The binder, a nanobody, covers a surface of helices and loops where acidic side chains lie beside a hydrophobic patch. Its target is a carrier domain-containing protein from Actinomycetes.

Target sequence: MTAPALDDWLAEKIAGYLSVTPESVDRDRSLADYGLDSVYAVTLCGEIEDEFGLVVEPTLAWDHPTVNAMSDHLETLLGSGV

Starting nanobody: QVQLVESGGGLVQPGGSLRLSCAASGFTFSDYAMNWYRQVPGQGLEWVTSISKSGIIAYADSVKGRFTVSRDNPKSTVSLQMNSLKPEDTGVYYCMAAKGRGGLDYHWGQGTQVTVSS

All structures and binding effects here are computed rather than measured. Numbering is sequential along each chain and follows no antibody scheme. Each trial makes replacements in the baseline, the best binder so far, and carries them forward only if they improve on it.

## Trial 1

How do S to I at position 50 and G to L at position 102 alter the interaction?

Result: The predicted interaction is greatly diminished. Binder S50, in CDR2, rests against target L78, while G102 in CDR3 has no lasting contact. The variant finds no reliable pose, possibly because isoleucine crowds the interface.

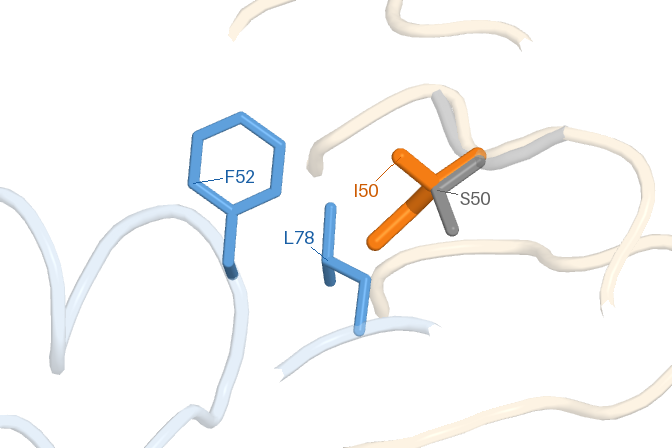
S to I at position 50, overlaid on the baseline pose, with the old side chain gray, the new orange, and target F52 and L78 blue. Each close-up shows one of several predicted models, with close polar atoms joined by dashes; the discussion ignores those that don't recur across predictions.

## Trial 2

What do S to Y at position 50 and G to D at position 102 mean for complex formation?

Result: It is predicted to be strongly disfavoured, with no dependable placement. Tyrosine may be too large beside target L78, and aspartate adds negative charge to a binder facing an acidic surface.

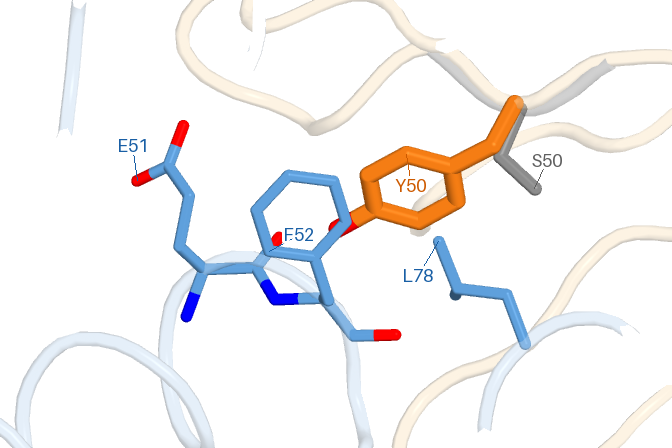
S to Y at position 50, overlaid near target E51, F52 and L78.

## Trial 3

Are S to F at position 50 and Y to F at position 59 enhancing, neutral or detrimental?

Result: Highly detrimental to predicted affinity, leaving the pose uncertain. Binder Y59 only grazes target E75, so suspicion falls again on bulk at position 50.

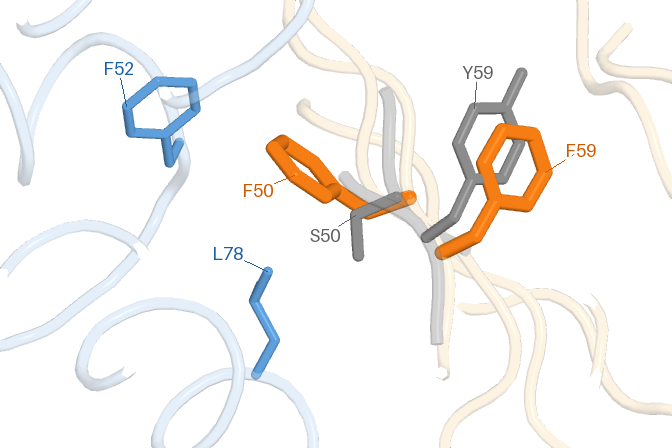
Phenylalanines at positions 50 and 59, with target F52 and L78.

## Trial 4

How does binding respond to S to G at position 52 and G to K at position 100?

Result: The predicted interaction is enhanced, and both replacements enter the baseline. Binder G100 only brushes target G53 and L54, whereas K100 lies against target E49, G53 and V55 and forms a salt bridge with E49.

Binder position 52 gives up its hydrogen bond to target E51 and most of its packing, but binder G55 and I56 gain backbone hydrogen bonds to E51. Binder S50 also reaches target F52, while I56 loses target L6. Charge pairing and a better-seated CDR2 may both contribute.

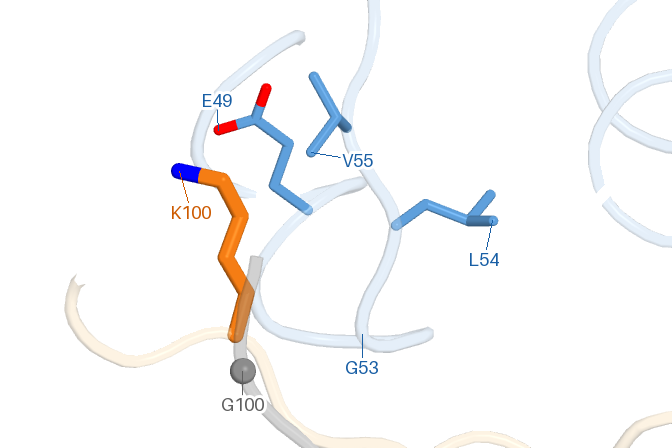
G to K at position 100, with target E49, G53, L54 and V55.

## Trial 5

Do G to L at position 55 and L to Y at position 104 favour the complex?

Result: The complex is predicted to be disfavoured. Binder position 55 loses its backbone hydrogen bond to target E51, perhaps because the loop needs glycine's flexibility. Binder Y104 keeps leucine's contact with target V55, but K100 loses its own, and framework W108 leaves target V82.

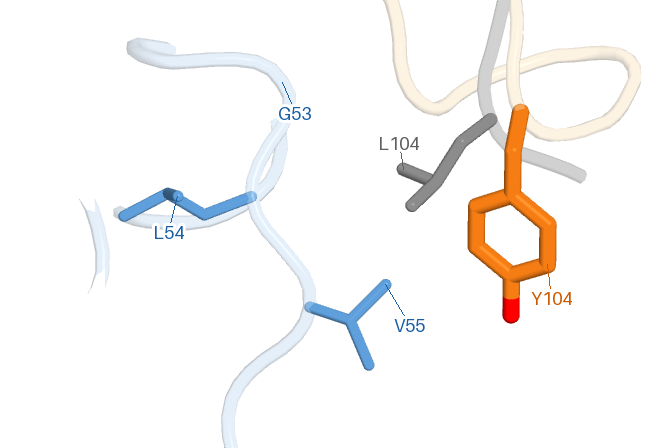
L to Y at position 104, with target G53, L54 and V55.

## Trial 6

How would you classify I to G at position 56 with K to H at position 100?

Result: Severely detrimental in the prediction, with no settled pose. Glycine removes the side chain that fits against target P4, W9 and F52. Histidine, shorter than lysine and mostly uncharged, is unlikely to preserve the salt bridge to target E49.

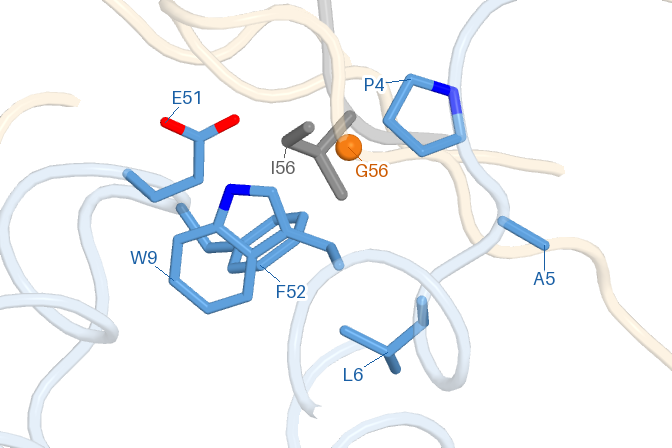
I to G at position 56, with target P4, W9 and F52.

## Trial 7

What happens to the interaction with K to Y at position 53 and S to Y at position 54?

Result: The modelled interaction is much weaker, and no clear pose emerges. In the baseline, binder K53 forms a salt bridge with target D50, and both K53 and S54 hydrogen-bond to target E51. Two bulky, neutral rings probably suit this acidic spot poorly.

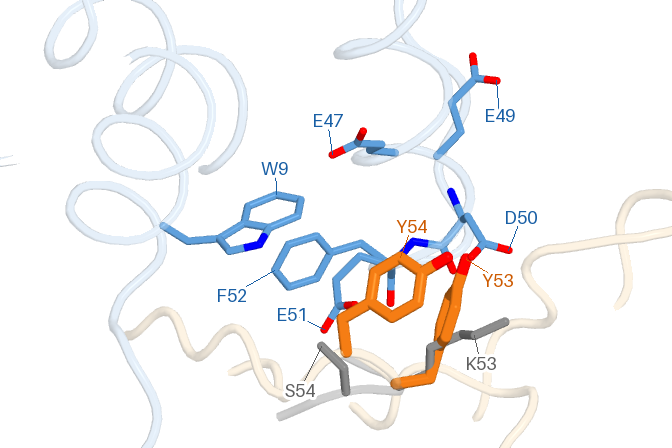
Tyrosines at positions 53 and 54, overlaid near target D50 and E51.

## Trial 8

How does the complex fare with G to N at position 55 and I to L at position 56?

Result: Its formation is predicted to be heavily disfavoured. Binder L56 keeps isoleucine's contacts and adds target L6. However, binder N55 lacks glycine's hydrogen bond to target E51, and binder I57 loses its backbone pairing with target P4. Contacts gained elsewhere apparently cannot offset a less well anchored CDR2.

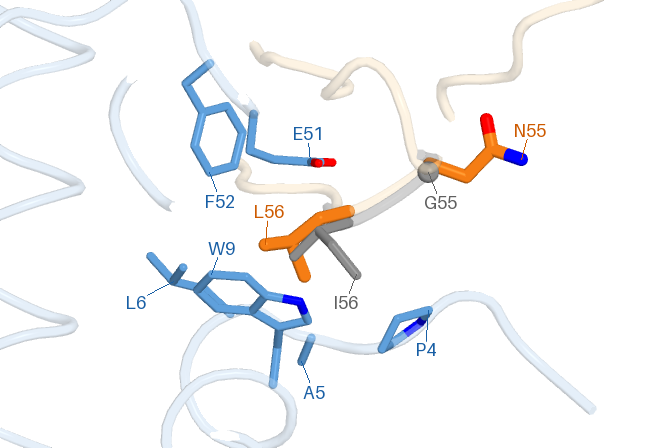
Asparagine at position 55 and leucine at 56, with target P4, L6, W9 and E51.

## Trial 9

Do A to V at position 33 and K to N at position 53 help or harm affinity?

Result: They do great harm to predicted affinity, and placement is unreliable. Binder A33 in CDR1 already touches target F52, so valine may crowd it. Asparagine cannot supply a salt bridge to target D50.

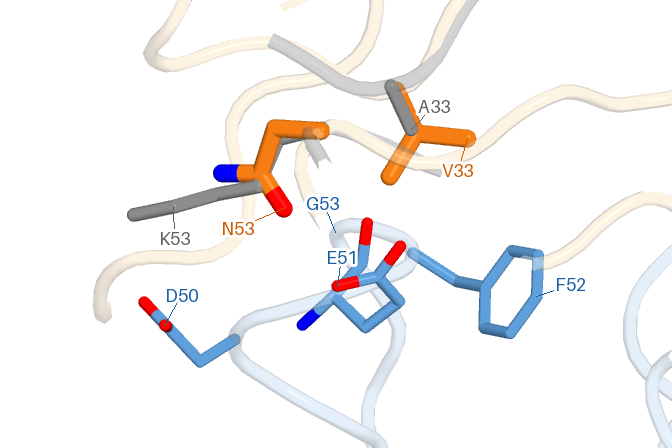
Valine at position 33 and asparagine at 53, overlaid near target D50 and F52.

## Trial 10

How do I to V at position 56 and K to A at position 99 affect the interaction?

Result: It is predicted to fall sharply, with no trustworthy pose. Valine may underfill the space by target W9 and F52. Binder K99 scarcely meets target G53, but its charge could still help attract the acidic surface.

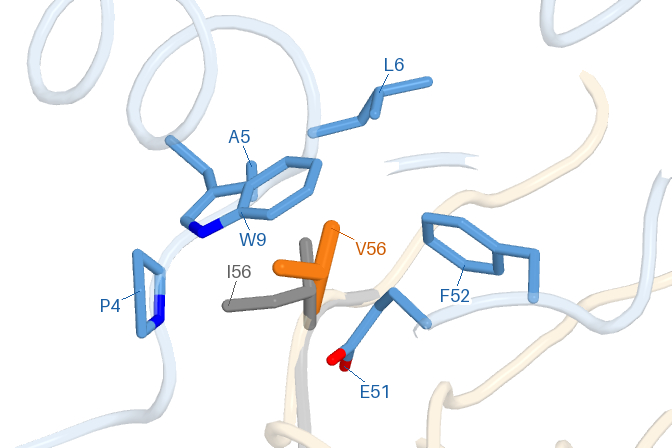
I to V at position 56, overlaid near target P4, W9 and F52.

## Trial 11

Is complex formation favoured by G to N at position 52 and Y to T at position 59?

Result: It is strongly disfavoured in the model, and the pose is unresolved. Both original residues touch the target only lightly, so direct contacts explain little. Asparagine may disturb the CDR2 turn beside target E51.

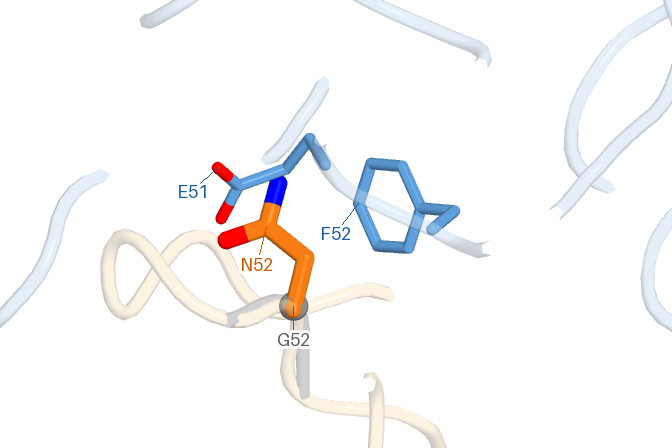
G to N at position 52, overlaid near target E51 and F52.

## Trial 12

Are I to L at position 56 and I to V at position 57 beneficial, neutral or detrimental?

Result: Very detrimental to computed affinity. Binder L56 again adds target L6, and V57 keeps the backbone pairing with target P4 and L6. Binder G55 loses its bond to target E51 and W108 leaves target V82, but these modest shifts do not readily explain so large a drop.

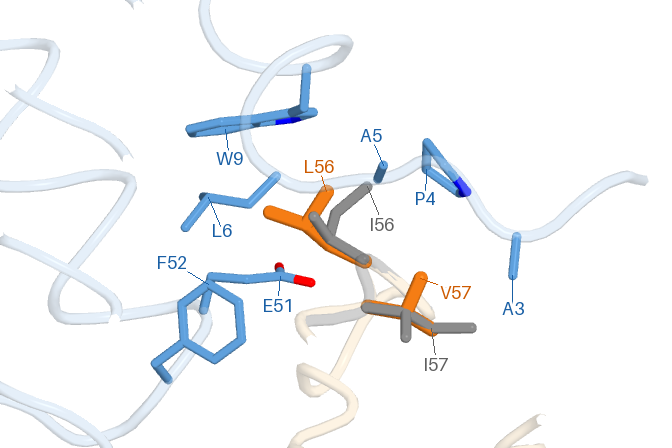
Leucine at position 56 and valine at 57, with target A3, P4, L6 and W9.

## Trial 13

How is binding altered by I to Q at position 57 and A to R at position 58?

Result: Predicted binding is greatly diminished, with no convincing placement. Binder I57 lies against target A3, and A58 against target L6. Long polar side chains probably fit badly along this nonpolar stretch.

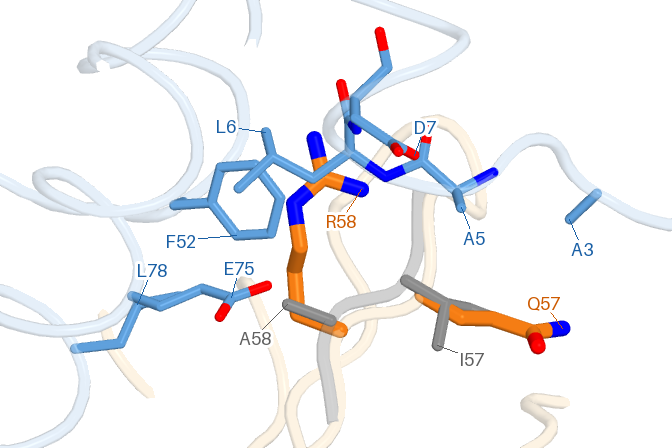
Glutamine at position 57 and arginine at 58, overlaid near target A3 and L6.

## Trial 14

What do G to F at position 52 and I to E at position 56 do to the complex?

Result: It is predicted to be far less favourable and lacks a definite pose. Phenylalanine may overfill the CDR2 turn, while glutamate brings negative charge to the hydrophobic patch next to target E51.

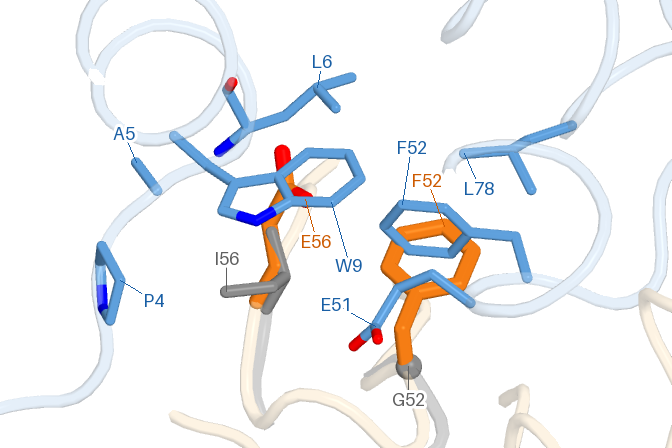
Phenylalanine at position 52 and glutamate at 56, overlaid near target W9, E51 and F52.

## Trial 15

How would you rate K to A at position 53 with K to V at position 100?

Result: Highly detrimental to expected affinity, with the pose in doubt. The pair removes the charges that meet target D50 and E49, suggesting that small nonpolar groups cannot stand in for both salt bridges.

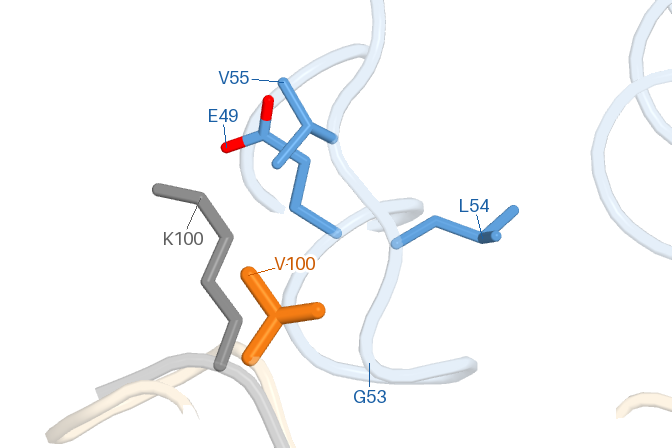
K to V at position 100, overlaid near target E49 and V55.

## Trial 16

How does the interaction change with S to E at position 50 and K to S at position 53?

Result: It is much diminished in the model, which cannot place the binder reliably. Glutamate would be costly to bury against target F52 and L78, and serine forfeits the charge that pairs with target D50.

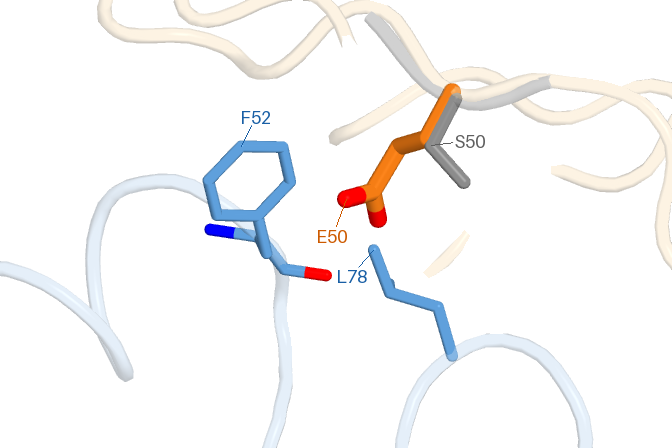
S to E at position 50, overlaid near target F52 and L78.

## Trial 17

Do S to F at position 50 and Y to W at position 106 promote complex formation?

Result: It is predicted to be strongly disfavoured, without a credible pose. Binder Y106 only skims target G53 and G81. Phenylalanine at position 50 has now fared badly with two different partners, which points to limited room there.

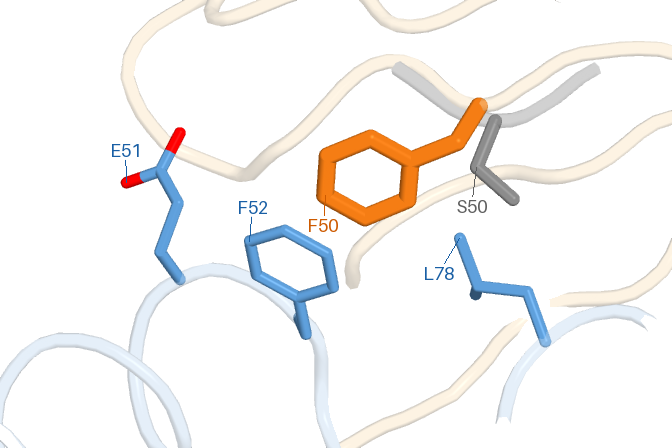
S to F at position 50, with target E51, F52 and L78.

## Trial 18

Do S to D at position 50 and L to F at position 104 raise or lower affinity?

Result: Predicted affinity is far lower. Binder F104 extends its contacts to target G53 and L54, though binder K100 loses target V55. Binder D50 still touches target F52 and L78, so a buried charge may outweigh the added packing.

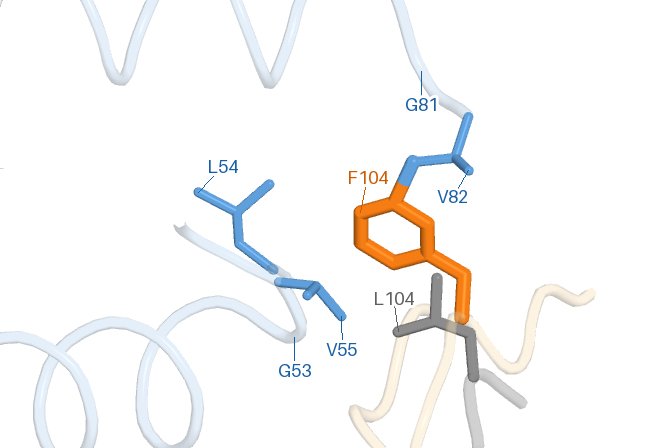
L to F at position 104, with target G53, L54 and V55.

## Trial 19

What do K to R at position 53 and Y to K at position 106 do to the interaction?

Result: The predicted interaction is enhanced, and both replacements are kept. Binder R53 retains the salt bridge to target D50 and trades packing against target E51 for another backbone hydrogen bond to it. Binder K106 hydrogen-bonds to the backbone of target G81 and V82, at the chain's end, which tyrosine hardly reached. Either replacement, or both, could account for the gain.

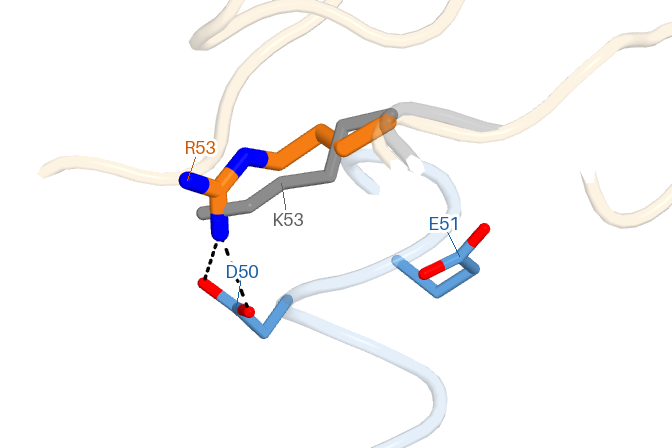
K to R at position 53, with target D50 and E51.

## The final design

The best design overall combines S to G at position 52, K to R at position 53, G to K at position 100 and Y to K at position 106. It is predicted to bind far better than the start, with moderate confidence in the modelled interface.

Final nanobody: QVQLVESGGGLVQPGGSLRLSCAASGFTFSDYAMNWYRQVPGQGLEWVTSIGRSGIIAYADSVKGRFTVSRDNPKSTVSLQMNSLKPEDTGVYYCMAAKKRGGLDKHWGQGTQVTVSS

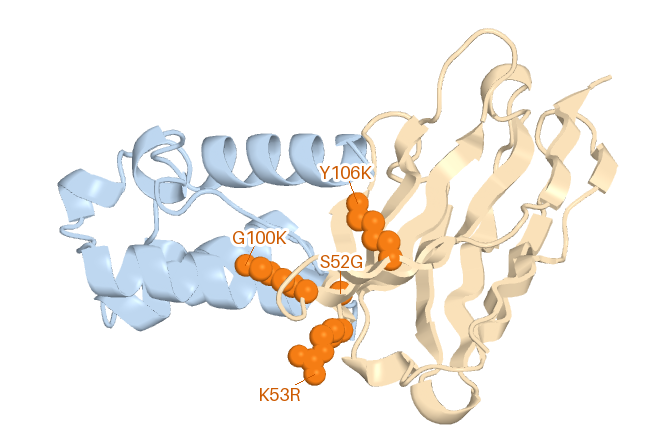
The final complex, with the target pale blue, the binder pale orange and changed side chains as orange spheres.

## What this target wants

The predictions favour long, positive side chains at binder positions 53, 100 and 106, facing target D50, E49 and the C-terminal backbone respectively. They also favour a compact CDR2, with G52, S54 and G55 in a turn that hydrogen-bonds to target E51. Binder I56 fills the patch at target P4, L6, W9 and F52, and I57 pairs with the target's N-terminal backbone. Small binder residues A33, S50 and A58 sit against target F52, L78 and L6, while framework Y37 and W47 cover the region around target L78.

Since replacements come in pairs, individual effects remain inferences. The predictions argue against bulk or negative charge at position 50, larger residues at 52 and 55, even conservative changes at 56, and loss of positive charge at 53 or 100.